Nanobody changes at a surface of the toxin YoeB

The surface we are looking at belongs to the toxin YoeB, from the Parcubacteria group. Our nanobody covers a largely hydrophobic patch of strands, along with a neighboring charged loop, the start of a helix and the C-terminus. Every structure and every effect on binding here is a computed estimate, with no measurement behind it.

Target sequence: MLIIYPSKKFEKSYKQLPKQIKIKAKQKDLIFRENPFDSRLKTHKLKGELKECYAYSVDYSYRVLFHFINRKTVLYLDIGTHRIYQ

Starting nanobody: QVQLVESGGGLVRTGGSLRLSCAASGSSFHVLDMKWYRQAPGLQREWIATITVIGEVTYASSVEGRFTGSRENEETVYLYLNNLEPEDTAVYYCEVYVLRGGRTYWGQGTQVTVSS

Predicted structure:
């Protein structure tokens, strides 16, 4: 089971989410903690300026941006629509 | 832009203590590990401590047991300097690794002077 550290940016972005997205995000977070590469998450590595980061899908529009600190520990960087990559 | 500011340096007597701080500021960035270095006159910059984003600290053997690093939050770390000796006289620098772009930034340094 992964240990998750939410950044201040993630926490701020999470508070601003629609309620229904918060519910979905909590469900996906549970799946992620068990297996970050579960197919339901569509986890993928990013490129360019974010090449040390990954993202997984909360739903069609919303993503979680994250970084592996080590094998068991993950930093959640942001949550939101595609603007989080900017 | 990431700006780093070290503070807390000064003049102290042998055996004294100081607390250094390093604060990162800027928009839209995530800082990961923050490190402390020092540079005495005529010498090369020396790594002292690494403080990870989750607050784990490792030290150079030269300062282990006397210096303590800590992390207040994502942007701010401290270095507690105890039992200072004249040989600890140096400019102390903070270095940060910024996740976006994978860039390293340095502060201007803070002078620590230990008198006998």
């Amino acid at each position: 089971m992964l240990i998750i550290y939410p950044s201040k940016k993630f926490e701020k972005s999470y508070k601003q989410l629609p309620k229904q997205i918060k519910i979905k995000a909590k469900q996906k977070d549970l799946i992620f903690r068990e297996n970050p590469f579960d197919s339901r998450l569509k986890t993928h590595k990013l490129k360019g300026e974010l090449k040390e980061c990954y993202a997984y899908s909360v739903d069609y529009s919303y993503r979680v941006l994250f970084h592996f600190i080590n094998r068991k520990t993950v930093l959640y960087l942001d949550i939101g629509t595609h603007r989080i990559y900017q | 832009q990431v700006q780093l500011v070290e503070s807390g340096g000064g003049l102290v007597r042998t055996g004294g203590s100081l607390r250094l701080s390093c604060a990162a500021s800027g928009s839209s960035f995530h800082v990961l590990d923050m490190k402390w270095y020092r540079q005495a006159p005529g010498l090369q910059r020396e790594w002292i401590a690494t403080i990870t984003v989750i607050g784990e600290v490792t030290y150079a053997s030269s300062v282990e047991g006397r210096f303590t690093g800590s992390r207040e939050n994502e942007e701010t770390v401290y270095l507690y300097l105890n039992n200072l000796e004249p040989e600890d006289t140096a400019v102390y620098y903070c270095e940060v690794y910024v996740l976006r772009g994978g860039r390293t930034y340095w502060g201007q340094g803070t002078q620590v002077t230990v008198s006998s």

Numbering runs sequentially along each chain, without an antibody scheme. Each variant is built on, and compared with, the best design so far, which we call the template.

Variant 1. We begin with p.Val53Asp and p.Ile54Thr in CDR2, plus p.Leu99Tyr and p.Gly102Ala in CDR3. Val53 rests on the target's Ile69 and Ile54 on its Tyr5. Leu99 lies against the target's Glu52, Cys53, His67 and Leu77, while Gly102 grazes Glu52. The set is predicted to impair binding severely, and no reliable complex emerges. Making hydrophobic contacts more polar may be costly, but we cannot apportion the blame.

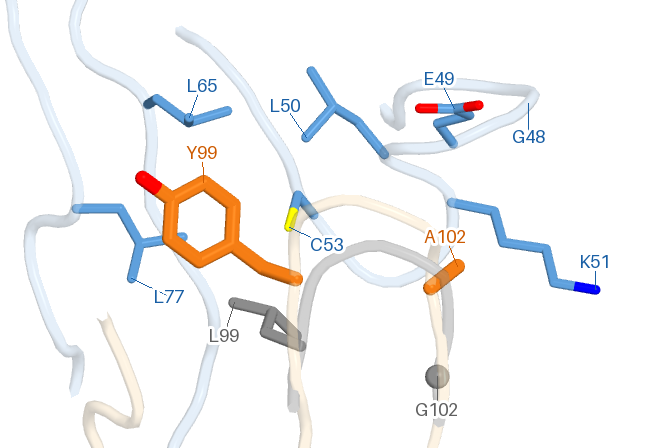
Changes p.Leu99Tyr and p.Gly102Ala near target Glu49, Leu50, Cys53 and Leu77, with old side chains gray, new ones orange and target residues blue. Only one of the repeated predictions is pictured each time, with dashes for its possible hydrogen bonds; the text goes by what most predictions agree on, which may be fewer bonds.

Variant 2. Now take p.Leu99Tyr alone, replacing the leucine that reaches from the target's loop to its strands. This is expected to reduce affinity sharply, again leaving the binding position uncertain. A large, rigid phenol probably fits poorly where the branched leucine sits.

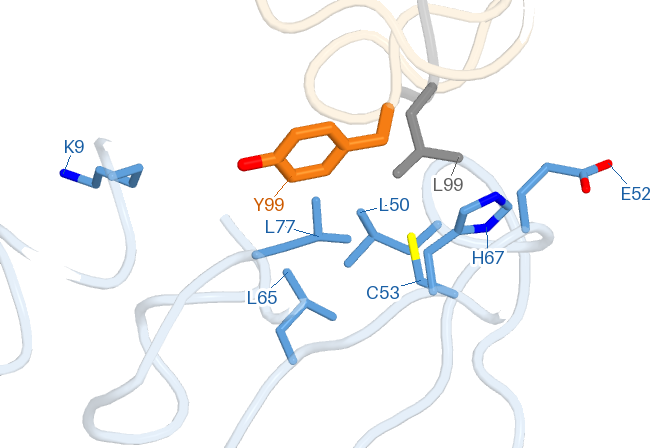
Change p.Leu99Tyr beside target Glu52, Cys53, His67 and Leu77.

Variant 3. Here we combine p.Ser28Asn and p.Leu32Tyr in CDR1 with p.Tyr97Arg and p.Gly102Ser in CDR3. Ser28 has no lasting contact, and Leu32 touches the target's His67. Tyr97 packs against and hydrogen-bonds to the target's Glu52, which Gly102 only brushes. The combination is predicted to improve binding and becomes the template.

Tyr32 hydrogen-bonds to His67 and extends its packing to the target's Leu75. Arg97 forms a salt bridge with Glu52, and Ser102 adds a hydrogen bond there; Asn28 stays free. Framework Glu74 gains packing against the target's Lys8, while Leu99 loses Cys53. Better polar pairing plausibly helps, though no single change can claim the credit.

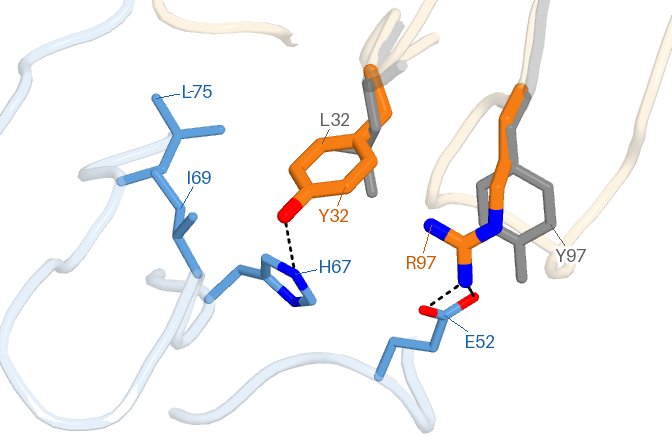
Changes p.Leu32Tyr and p.Tyr97Arg with target Glu52, His67, Ile69 and Leu75.

Variant 4. Next come p.Tyr32Leu and p.Arg100Lys. Tyr32 engages the target's His67 and Leu75, and CDR3's Arg100 hydrogen-bonds to the backbone of its terminal Gln86. The pair is expected to reduce affinity greatly. Leu32 keeps only packing against His67, and Lys100 leans on the target's Glu49 instead of reaching Gln86. Leu99 regains Cys53, which apparently cannot offset losing both hydrogen bonds and the Leu75 contact.

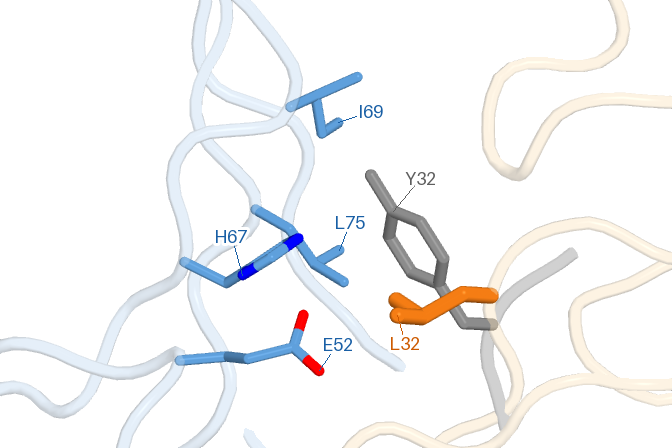
Change p.Tyr32Leu facing target His67, Ile69 and Leu75.

Variant 5. Consider p.His30Phe, p.Thr52Ser, p.Arg97Tyr and p.Arg100Lys. CDR1's His30 lies against the target's Lys9 and Leu77, and CDR2's Thr52 makes no persistent contact. The arginines hold Glu52 and Gln86. Together, these changes are predicted to impair binding badly, with no dependable docking arrangement. Removing the positive charge opposite Glu52 is one possible cause.

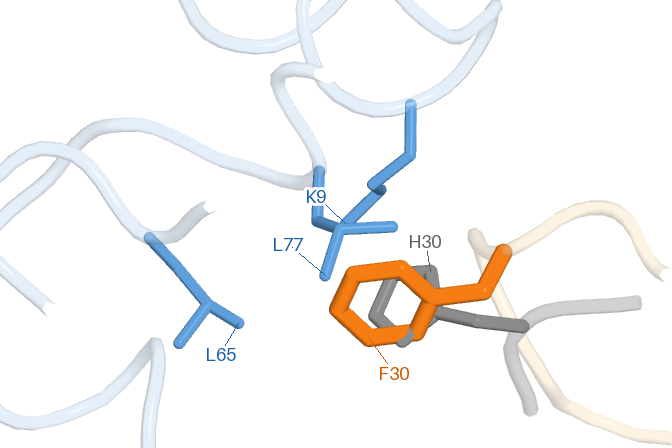
Change p.His30Phe, laid onto the template's pose, near target Lys9, Leu65 and Leu77.

Variant 6. With p.His30Asp and p.Arg100Thr, we again alter the partners of the target's Lys9, Leu77 and Gln86. The pair is expected to reduce affinity steeply, and the complex cannot be placed with confidence. Aspartate may pay for burying its charge beside leucine, and threonine is probably too short to reach Gln86.

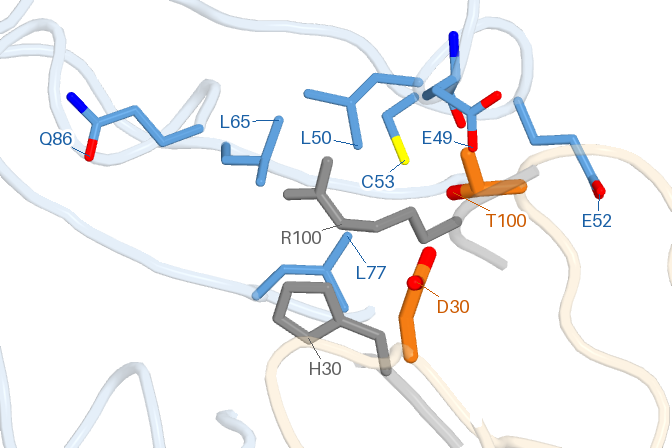
Changes p.His30Asp and p.Arg100Thr, laid onto the template's pose, with target Glu49, Leu50, Leu77 and Gln86.

Variant 7. Now we make p.Tyr32Lys, p.Leu99Asp, p.Arg100Asn and p.Arg103Glu. The first two residues share the target's His67, Arg100 bonds to Gln86, and CDR3's Arg103 forms a salt bridge with Glu49. This variant is predicted to impair binding heavily and yields no trustworthy pose. It likely puts charges on the hydrophobic patch and sets two glutamates against each other.

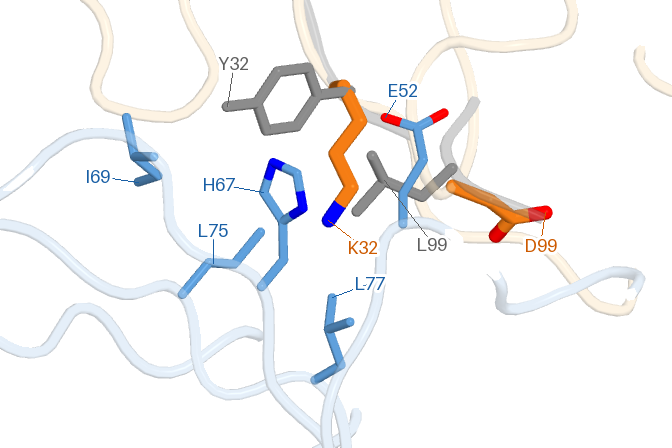
Changes p.Tyr32Lys and p.Leu99Asp, laid onto the template's pose, by target Glu52, His67, Leu75 and Leu77.

Variant 8. Look next at p.His30Leu, p.Tyr32Thr, p.Arg97Ala and p.Arg100Asn, whose original side chains meet the target's Leu77, His67, Glu52 and Gln86, respectively. The set is expected to reduce affinity by a wide margin, leaving the interface unresolved. Shortening residues 32, 97 and 100 presumably pulls their polar groups out of reach.

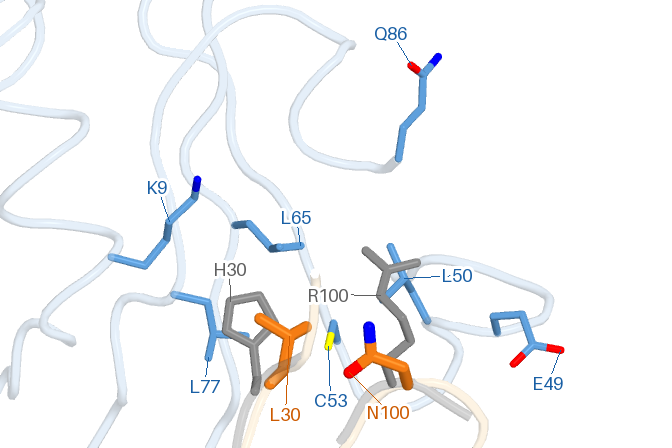
Changes p.Arg100Asn and p.His30Leu with target Glu49, Leu50, Leu77 and Gln86.

Variant 9. We stay within CDR3 for p.Arg97Lys, p.Leu99Ser, p.Arg100Met and p.Arg103His. The arginines bond to the target's Glu52, Gln86 and Glu49, while Leu99 meets Glu52, His67 and Leu77. Once more the changes are predicted to impair binding severely, without a credible complex. Serine offers little hydrophobic surface, and mostly neutral histidine is probably a poor partner for Glu49.

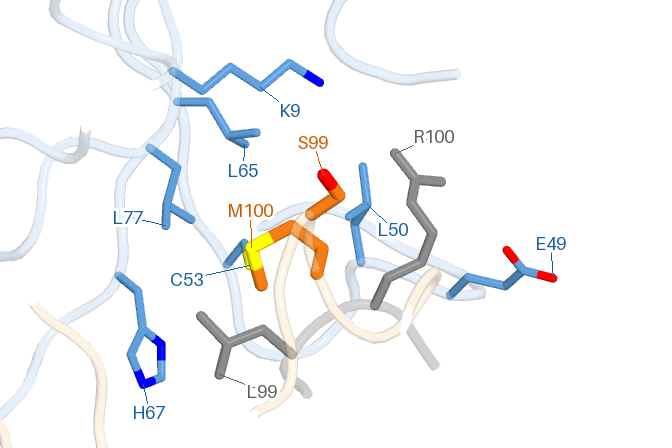
Changes p.Arg100Met and p.Leu99Ser near target Glu49, Leu50, His67 and Leu77.

Variant 10. Here are p.Val31Ile in CDR1 and p.Val98Thr in CDR3. Neither valine keeps a contact with the target. The pair is expected to enhance affinity, so we carry both forward. Ile31 remains off the interface, Thr98 just skims the target's Glu52, and Arg100 now also rests on Leu50. Perhaps the loops settle differently; the new side chains' own contacts explain little.

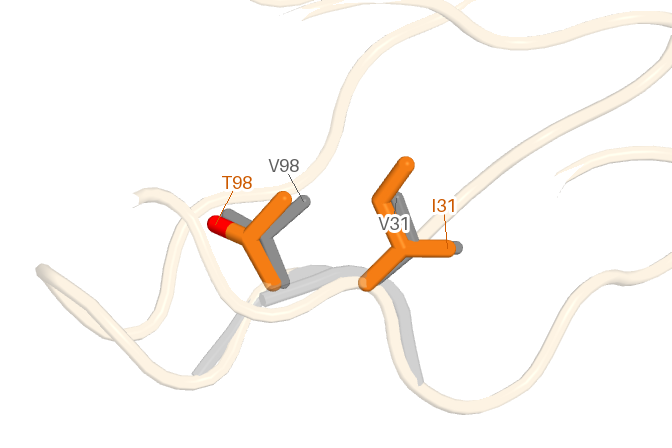
Changes p.Val98Thr and p.Val31Ile, with no target residue close enough to draw.

Variant 11. We test p.Arg100Lys by itself, where arginine touches the target's Leu50 and bonds to the Gln86 backbone. It is predicted to impair binding. Lysine retains both interactions, so the contacts do not explain the loss. Arginine's broad guanidinium group may simply make them better.

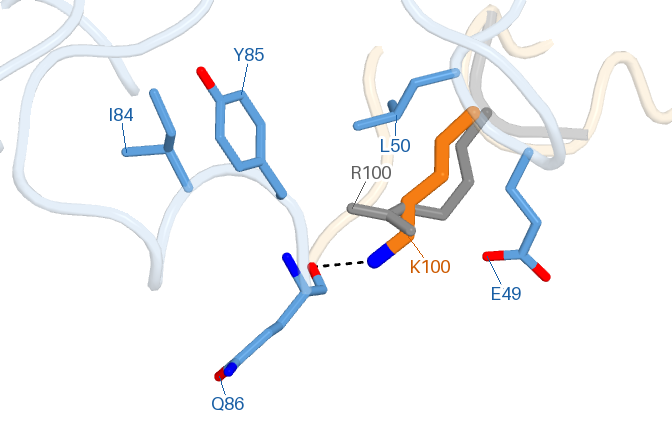
Change p.Arg100Lys beside target Glu49, Leu50 and Gln86.

Variant 12. Next is p.Phe29Ala, at a CDR1 residue with no stable target contact. This change is expected to enhance affinity and joins the template. Ala29 has no lasting partner either, but Asn28 now hydrogen-bonds to the target's Lys9, and Leu99 recovers Cys53. Removing the bulky ring may let CDR1 shift.

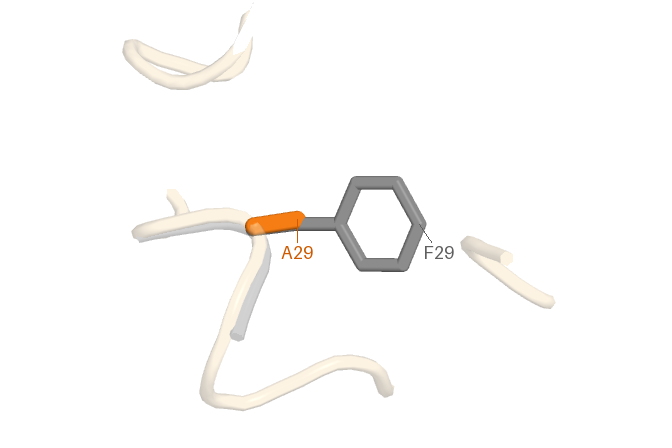
Change p.Phe29Ala, with no target residue near enough to show.

Variant 13. Take p.His30Met with p.Leu99Gln. His30 now sits against the target's Leu65 and Leu77, and Leu99 spans Glu52, Cys53, His67 and Leu77. The two are predicted to impair binding greatly, and no convincing pose forms. A polar amide at 99 seems the likelier problem, though neither change is tested alone.

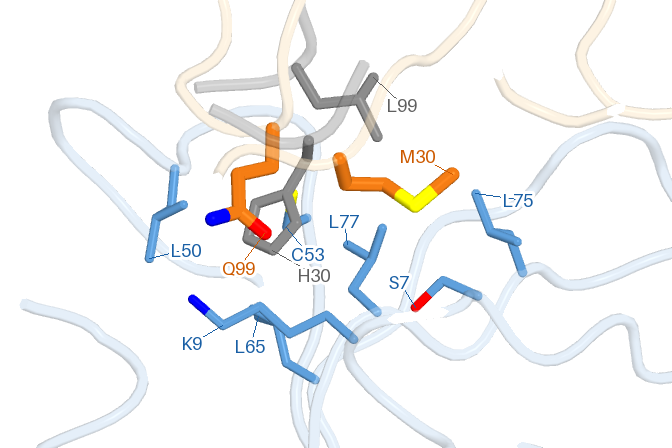
Changes p.Leu99Gln and p.His30Met among target Cys53, Leu65, Leu75 and Leu77.

Variant 14. Now p.His30Leu stands alone, replacing the ring against the target's Leu65 and Leu77. It is expected to leave affinity about the same, and the template keeps histidine. Leu30 touches only Leu77, and Arg100 loses Leu50. Modest hydrophobic packing apparently suffices at position 30.

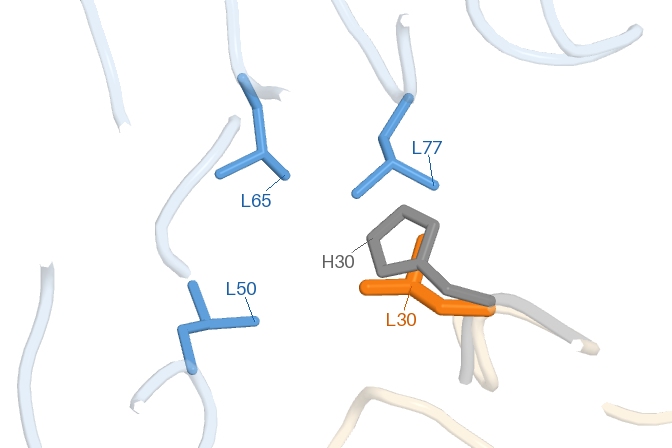
Change p.His30Leu near target Leu50, Leu65 and Leu77.

Variant 15. We try p.Tyr32Trp, p.Arg97Lys, p.Leu99Phe and p.Arg100Ile. Tyr32 and Leu99 both contact the target's His67, Arg97 pairs with Glu52, and Arg100 meets Leu50 and Gln86. The set is expected to reduce affinity drastically, with the nanobody's placement left in doubt. Bigger rings may crowd His67, and isoleucine's side chain cannot hydrogen-bond.

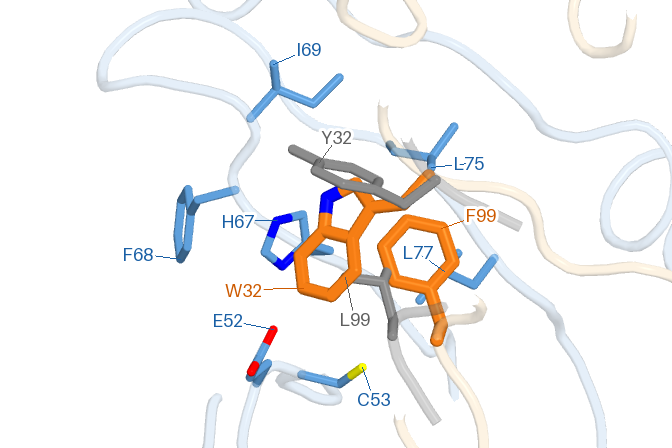
Changes p.Leu99Phe and p.Tyr32Trp around target Cys53, His67, Leu75 and Leu77.

Variant 16. Consider p.Thr98Asn, p.Leu99Thr, p.Ser102Gln and p.Arg103Tyr, all in CDR3. Thr98 grazes the target's Glu52, Ser102 hydrogen-bonds to it, Leu99 bridges loop and strands, and Arg103 pairs with Glu49. These changes are predicted to impair binding strongly, and no well-defined complex results. Lost leucine packing and a lost salt bridge could both contribute.

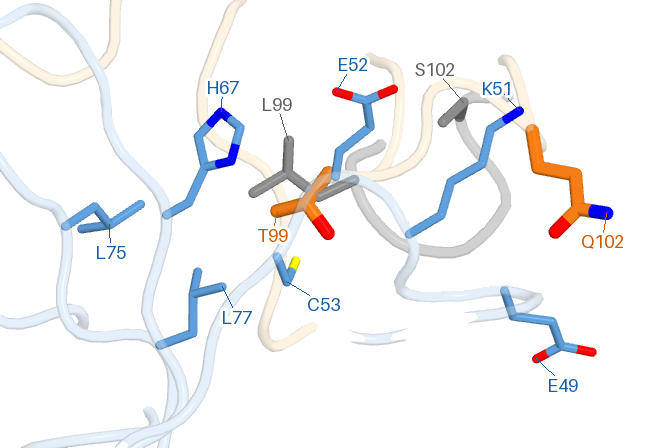
Changes p.Leu99Thr and p.Ser102Gln with target Glu49, Glu52, His67 and Leu77.

The best design overall is variant 12, which is predicted to improve binding greatly over the start and has a confidently modelled interface. It carries p.Ser28Asn, p.Phe29Ala, p.Val31Ile, p.Leu32Tyr, p.Tyr97Arg, p.Val98Thr and p.Gly102Ser.

Final nanobody: QVQLVESGGGLVRTGGSLRLSCAASGSNAHIYDMKWYRQAPGLQREWIATITVIGEVTYASSVEGRFTGSRENEETVYLYLNNLEPEDTAVYYCEVRTLRGSRTYWGQGTQVTVSS

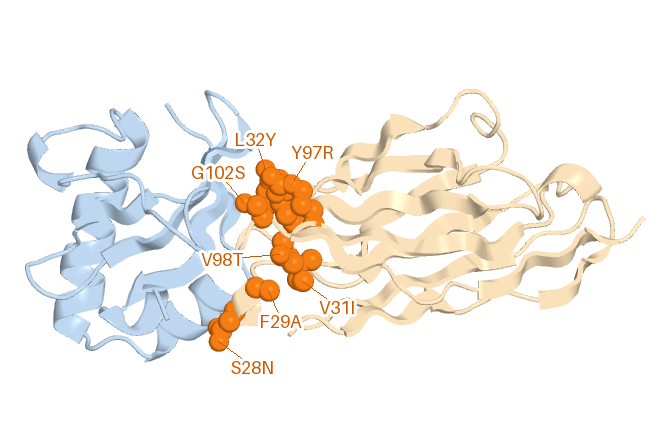
The final complex, with the target pale blue, the nanobody pale orange and side chains differing from the start as orange spheres.

So what does this target want? On its strands, the predictions favor leucine at nanobody position 99, against the target's Cys53, His67 and Leu77, and tyrosine at 32, bonding to His67 and covering Leu75. Histidine or leucine serves at 30. Nanobody Val53 and Ile54 cover the target's Ile69 and Tyr5, while Glu74 and Asn28 engage its Lys8 and Lys9.

At the target's loop, the predictions favor positive charges and hydrogen-bond donors. Nanobody Arg97 and Ser102 meet Glu52, while Arg103 and the Gly101 backbone meet Glu49. Arginine is preferred over lysine at 100, reaching Leu50 and Gln86. Positions with little direct contact also matter, favoring alanine at 29 and the pairing of Ile31 with Thr98.

The predictions argue against tyrosine at 99 and lysine at 100, each tested alone. Less certainly, since the evidence comes from combined changes, they discourage any other replacement of Leu99, charges on the hydrophobic patch, and giving up the arginines that face the target's glutamates.